Side-chain replacements in an antibody Fv against a Lysobacter DUF1877 family protein

The target is a DUF1877 family protein from Lysobacter: MDIAGNDAFADFDWSPRVLYWSLYAMNEADLAAVVEQAFGGAELLNADYPDGTPPHRVYSEIAMHQRDTVKKIATELSRLPIASMTKTRAWVRAAHPDRELPDDFPAYIRRHASALVKFYAAASESDQVVITWWD

The starting Fv has a heavy chain (HC) and a light chain (LC), each numbered sequentially: VH: EVQLVQSGAEVKKPGESLKISCKGSGYSFTRHYIGWVRQMPGKGLEWMGIINSDNSDTRYSPSFQGQVTISADKSISTAYLQWSSLKASDTAMYYCARAMSFFGEYIFDIWGQGTMVTVSS VL: DIQMTQSPSTLSASVGDRVTITCRASQSIGNDLAWYQQRPGKAPKLLIYKASLLQSGVPSRFSGSGSGTEFTLTISSLQPDDFATYYCQHTYRRSRLTTFGQGTKVEIK

Modelled complex:
């Protein structure tokens, strides 16, 4: 899962699901939904992906958030309870049994949650759109 | 308190139109999806479709595509299920439910009380 | 489409019994499975999601297990409020669709 602004790019690896389920475990369903929104632009940009693509399959959904939506997301993300999220390893592991979580789960949460907050804050301050896509 | 409150029971005749409602409260309505589920008398649960309550993007079960319309009015935190021409076979209980749709997972964690729709001559 | 098949369709049990309900998916769905309880005349209630995680407020006598195509819901000691119909549901994200199993009715013996 990747997001990009006008002059910035961030690779969040598998962290979108980790952040989501961490928040859900804490009964933060509304904030979990904001994290989902942050990684799925409201306006699809490649709905008519060309049929002439090389034999590799391309499942990438490329989408965009408008400036007003970016500002709303940035405001909500500033409220992420990152310290408490670092304590949800066991629950997130149970939700994602097919994925090895990093040895230092608190550091992983801090790194990716902070990166998401900073990315949207910068995009909001610069009045930018945000582009989201799957690898 | 998080809840979904549905409109009251309906008794209709075949061929009539109907629009039933589902109002969410106690949570951020536009942050979540709303799904609709049919239960015919004495039968199981059947997923009908789901709507993104923010942008009205809608997805239907193949069995219900073209049979009903799902819509939402985010200004009043309300989703709708609508028939243009009811059939006797539409007699059923209809539930709305809040869905968590993170990366396409539809987990229905809050349910409305149901709306009984009876369609008879 | 992914078909969800429950067994048994009906079972009779007494208070205190251990009850096991099985759900089979027509293809692998990982752990993208939820269980719901519906008491007579009431709306469904989420019990378990991601095959094994208890929803908030659900008693610990309920447990879920399985992955891939085979899943079970277990009630370790049946209580009077547990006489209900139980539904599994696949939540498999790649299908972009969802289906319920046909239900399992747990009746008083």
């Amino acid at each position: 899962m990747d997001i990009a602004g006008n002059d910035a790019f961030a690779d969040f690896d598998w962290s979108p699901r980790v952040l989501y389920w961490s928040l859900y475990a804490m009964n933060e369903a509304d904030l979990a939904a904001v994290v989902e929104q942050a990684f799925g632009g409201a306006e699809l940009l490649n709905a008519d992906y060309p049929d002439g693509t090389p034999p590799h399959r391309v499942y990438s959904e490329i989408a965009m958030h408008q400036r007003d939506t970016v500002k709303k997301i940035a405001t909500e993300l500033s409220r992420l309870p990152i310290a408490s999220m670092t304590k949800t390893r066991a629950w997130v592991r149970a939700a994602h049994p097919d994925r090895e979580l990093p040895d230092d789960f608190p550091a992983y949460i801090r790194r990716h949650a902070s990166a998401l907050v900073k990315f949207y804050a910068a995009a909001s301050e610069s009045d930018q759109v945000v582009i989201t896509w799957w690898d | 308190e998080v809840q979904l409150v549905q409109s009251g029971a309906e008794v209709k005749k075949p061929g009539e139109s109907l629009k039933i409602s589902c109002k969410g409260s106690g949570y951020s309505f536009t942050r979540h999806y709303i799904g609709w589920v049919r239960q015919m008398p004495g039968k199981g649960l059947e997923w009908m479709g789901i709507i993104n309550s923010d942008n009205s993007d809608t997805r239907y079960s193949p069995s219900f595509q073209g049979q009903v319309t799902i819509s939402a009015d985010k200004s009043i935190s309300t989703a709708y299920l609508q028939w243009s021409s009811l059939k006797a076979s539409d007699t059923a209980m209809y539930y709305c439910a809040r869905a968590m749709s993170f990366f396409g997972e539809y987990i229905f964690d809050i349910w409305g009380q149901g709306t009984m729709v009876t369609v008879s001559s | 489409d992914i078909q969800m098949t429950q067994s048994p369709s009906t079972l009779s049990a007494s208070v205190g019994d251990r009850v096991t309900i099985t759900c089979r998916a027509s293809q692998s769905i990982g752990n993208d499975l939820a269980w719901y309880q519906q008491r007579p005349g009431k709306a469904p209630k989420l019990l378990i999601y991601k095959a094994s995680l208890l929803q908030s407020g659900v008693p610990s006598r309920f447990s879920g297990s399985g992955s891939g195509t085979e899943f079970t819901l277990t009630i370790s000691s049946l209580q009077p409020d547990d006489f209900a119909t139980y539904y599994c549901q696949h939540t498999y994200r790649r299908s972009r669709l969802t289906t319920f199993g046909q239900g399992t009715k747990v009746e008083i013996k």

All structures and binding effects described here are computed, and none has been measured.

1. LC N31G, in CDR-L1, is predicted to be damaging. The asparagine hydrogen-bonds to the backbone of target A95 and rests against P97, and glycine has no side chain to do either. The mutant cannot be placed reliably on the target, so this explanation is tentative. The starting design remains the current lead.

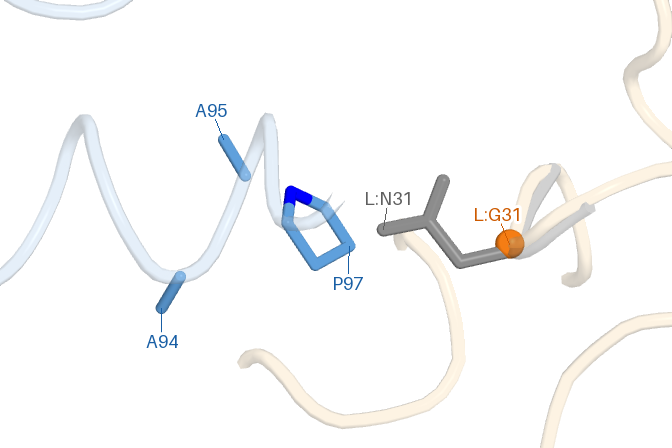
LC N31G laid onto the earlier pose, with the old side chain in gray, the new residue in orange and target A94, A95 and P97 in blue. Each close-up shows one of several predicted models, with close polar atoms joined by dashes; the description keeps to bonds found in a majority of the models.

2. HC M100L, in CDR-H3, is predicted to be tolerated, but is not kept. Methionine touches target Y20, Y24 and A29, whereas the branched leucine reaches only Y24. Hydrophobic contact with that ring may be sufficient here.

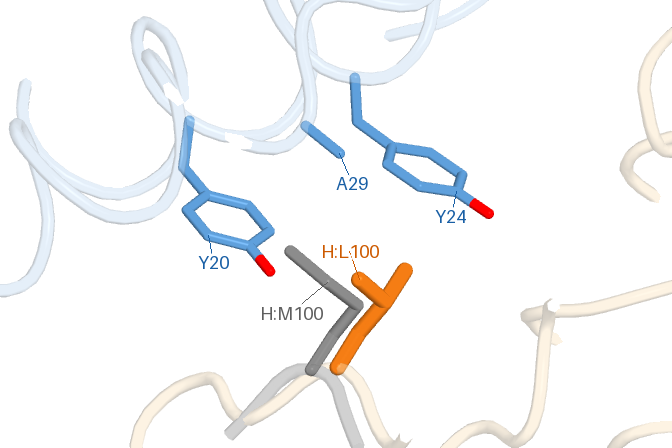
HC M100L with target Y20, Y24 and A29.

3. HC F102W, in CDR-H3, comes out ahead in the prediction and becomes the current lead. Tryptophan preserves the packing against target P16, R17, Y20 and E36 and extends to W134, although a backbone hydrogen bond to E36 is lost. The broader indole ring probably covers this patch more fully.

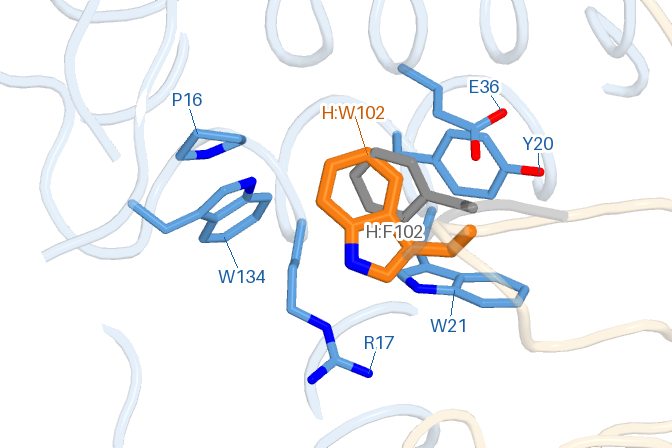
HC F102W among target P16, R17, Y20, E36 and W134.

4. HC R31Y, in CDR-H1, is computed to be favorable and is carried forward. Arginine contacts target V34 and hydrogen-bonds to Q37. Tyrosine lies against D30, V34, K72 and E76 and hydrogen-bonds to E76, while HC S28 gains a hydrogen bond to target D30. The benefit may come from these contacts or from removing a positive charge near target K72.

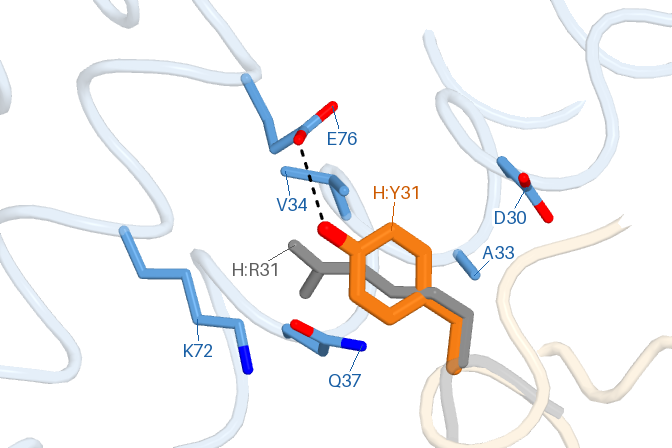
HC R31Y with target D30, V34, Q37, K72 and E76.

5. With HC I107F, in CDR-H3, the Fv is predicted to bind much more tightly, and this mutant becomes the current lead. Isoleucine meets only target W21, but phenylalanine engages both W21 and Y24, and LC Q55 now also touches Y24. A flat ring plausibly fits these aromatic side chains better than a short, branched group does.

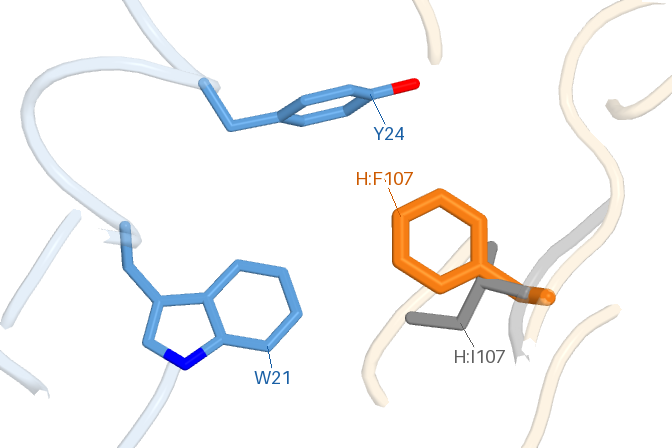
HC I107F beside target W21 and Y24.

6. HC D57A, in CDR-H2, leaves the prediction essentially unchanged and is not adopted. Neither residue makes a lasting contact with the target, which may be why the carboxylate is dispensable.

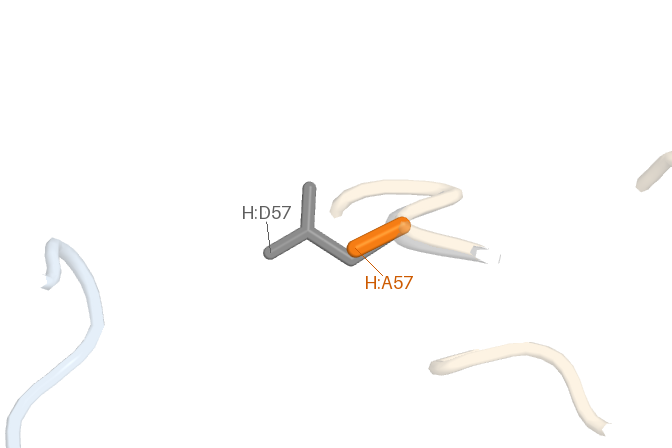
HC D57A, with no target residue near enough to draw.

7. LC S95T, in CDR-L3, is computed to be neutral, and serine stays. Neither serine nor the slightly bulkier threonine engages the target consistently. LC N31 loses its contact with target P97, at no evident cost.

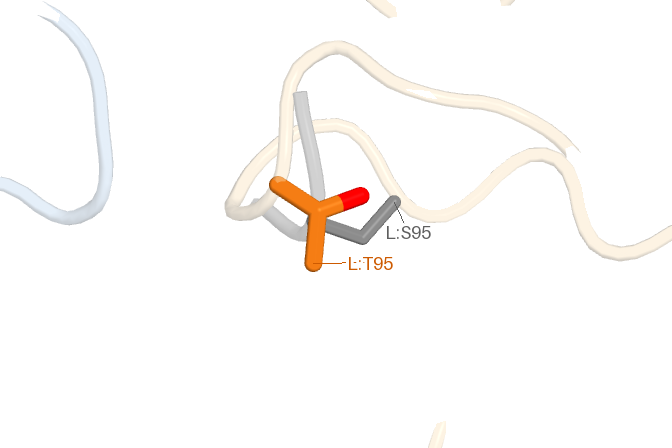
LC S95T, with no target residue within drawing range.

8. LC Y92D, also in CDR-L3, comes out level with the current lead and is set aside. Exchanging a ring for an acid is a large chemical change, but neither has a stable partner on the target. The contact between LC N31 and target P97 again disappears.

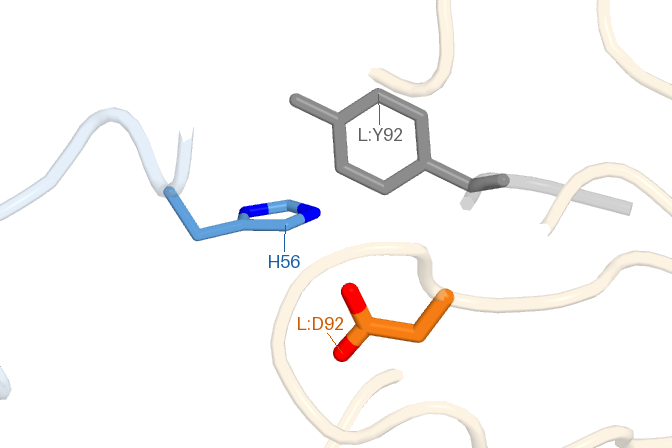
LC Y92D near target H56, with the old binder laid onto the new pose.

9. The framework replacement LC Y49H is inferior by the score and is rejected. In the current lead, tyrosine sits against target W21 and Y24 and hydrogen-bonds to W91. Histidine touches all of these but lacks the hydrogen bond, perhaps because its polar atoms cannot reach as far as the tyrosine hydroxyl.

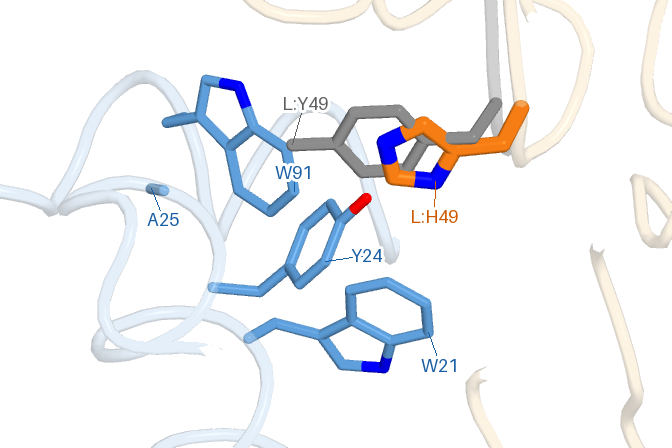
LC Y49H with target W21, Y24, A25 and W91.

10. HC Y31N, in CDR-H1, is predicted to be tolerated, though tyrosine is retained. Asparagine gives up the packing against target D30, V34 and E76 and the hydrogen bond to E76. It instead bonds to Q37 through both backbone and side chain, and HC T30 gains a hydrogen bond to target K72. A ring therefore seems unnecessary, since different uncharged polar residues can serve through different partners.

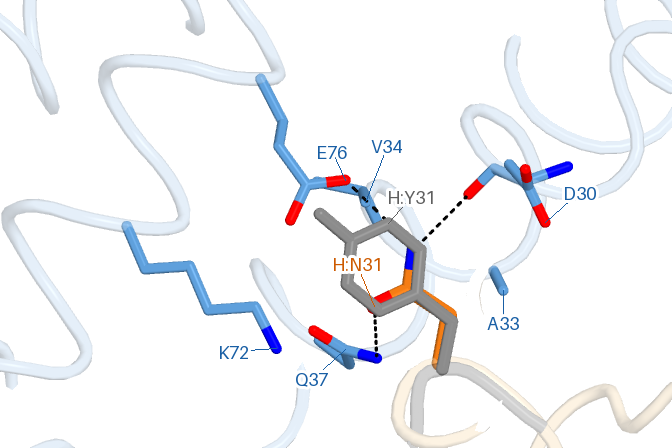
HC Y31N with target D30, V34, Q37, K72 and E76.

11. LC L53W, in CDR-L2, is computed to be strongly unfavorable and is discarded. Leucine nestles against target W91, A94 and A95. Tryptophan keeps W91 and A95 but trades A94 for W21, and LC N31 loses target P97. That last loss also occurs in neutral mutants, so a poor fit of the bulky indole is the likelier cause.

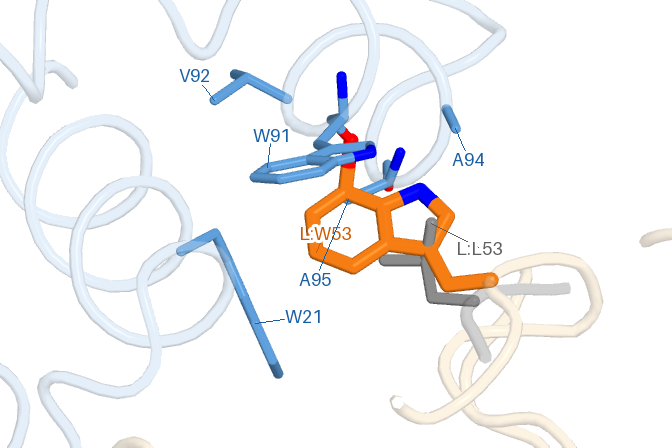
LC L53W among target W21, W91, A94 and A95.

12. HC H32R, in CDR-H1, comes out far behind in the prediction, so histidine stays. Histidine contacts target A29 and hydrogen-bonds to D30. Arginine could in principle pair with that aspartate, but may be too long for the site. This remains conjecture, because the mutant yields no trustworthy bound structure.

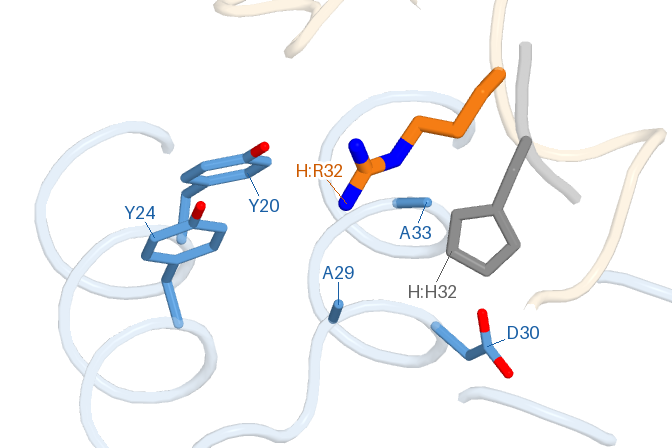
HC H32R with target Y20, Y24, A29, D30 and A33.

13. HC Y33T, in CDR-H1, makes no appreciable difference to the prediction and is not taken up. Although the position adjoins HC H32, neither tyrosine nor threonine holds a contact with the target.

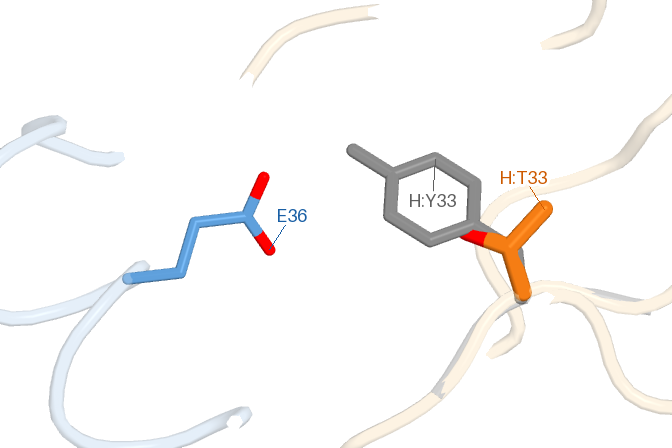
HC Y33T near target E36.

14. LC R93F, in CDR-L3, is equivalent by the score, and the current lead stands. Phenylalanine removes a positive charge close to target R17 but forms no persistent contact, and LC K50 loses its packing against target A95. The repulsion may be weak, or its relief may be offset by that loss.

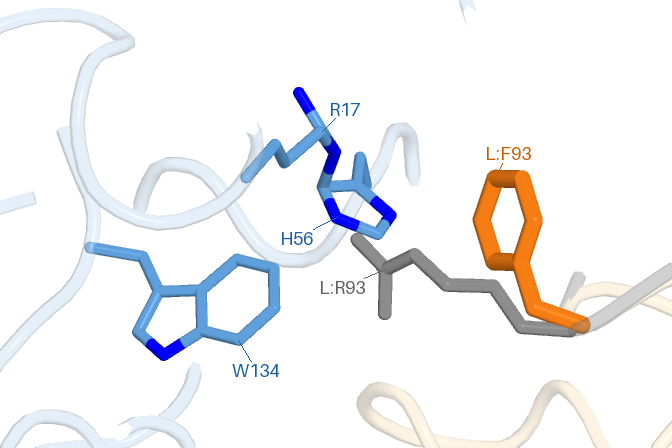
LC R93F with target R17, H56 and W134.

15. With LC Y49F, in the framework, the Fv is predicted to bind more weakly, and tyrosine is kept. Phenylalanine contacts target W21, Y24 and W91 but makes no hydrogen bond to W91. Only the hydroxyl is removed, and the histidine mutant lacks the same bond, so this interaction probably accounts for the preference for tyrosine.

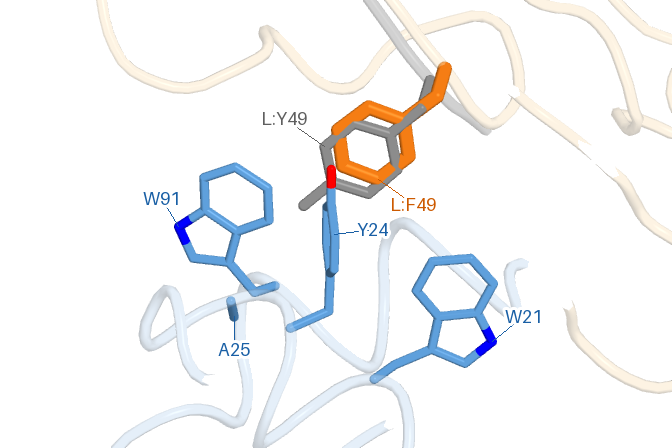
LC Y49F with target W21, Y24, A25 and W91.

The best design overall is mutant 5, which combines HC R31Y, F102W and I107F. It comes out far ahead of the starting Fv in the prediction, and its interface is modelled with moderate confidence.

Its sequence is: VH: EVQLVQSGAEVKKPGESLKISCKGSGYSFTYHYIGWVRQMPGKGLEWMGIINSDNSDTRYSPSFQGQVTISADKSISTAYLQWSSLKASDTAMYYCARAMSWFGEYFFDIWGQGTMVTVSS VL: DIQMTQSPSTLSASVGDRVTITCRASQSIGNDLAWYQQRPGKAPKLLIYKASLLQSGVPSRFSGSGSGTEFTLTISSLQPDDFATYYCQHTYRRSRLTTFGQGTKVEIK

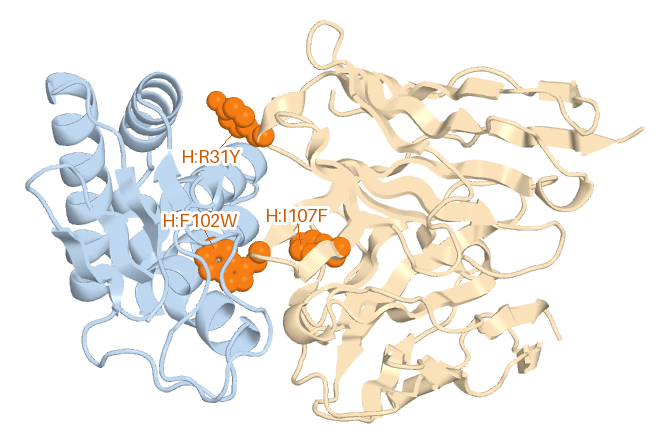
The final complex, with the target in pale blue, the Fv in pale orange and the side chains that differ from the start as orange spheres.

Against this target, the predictions favor aromatic residues in CDR-H3, above all phenylalanine at HC 107 against target W21 and Y24, and also tryptophan at HC 102 over P16, R17, Y20 and E36. Either methionine or leucine suits HC 100. In CDR-H1, they favor an uncharged hydrogen-bonding residue, tyrosine or asparagine, at HC 31, and histidine at HC 32 beside target D30. Along the target stretch from W91 to P97, they favor tyrosine with its hydroxyl at LC 49, the moderately sized leucine at LC 53 and asparagine at LC 31.

The replacements to avoid, by the same predictions, are chiefly tryptophan at LC 53 and arginine at HC 32, followed by glycine at LC 31 and histidine or phenylalanine at LC 49. Those tried at HC 33, HC 57, LC 92, LC 93 and LC 95, which make no lasting contact with the target, bring no computed gain.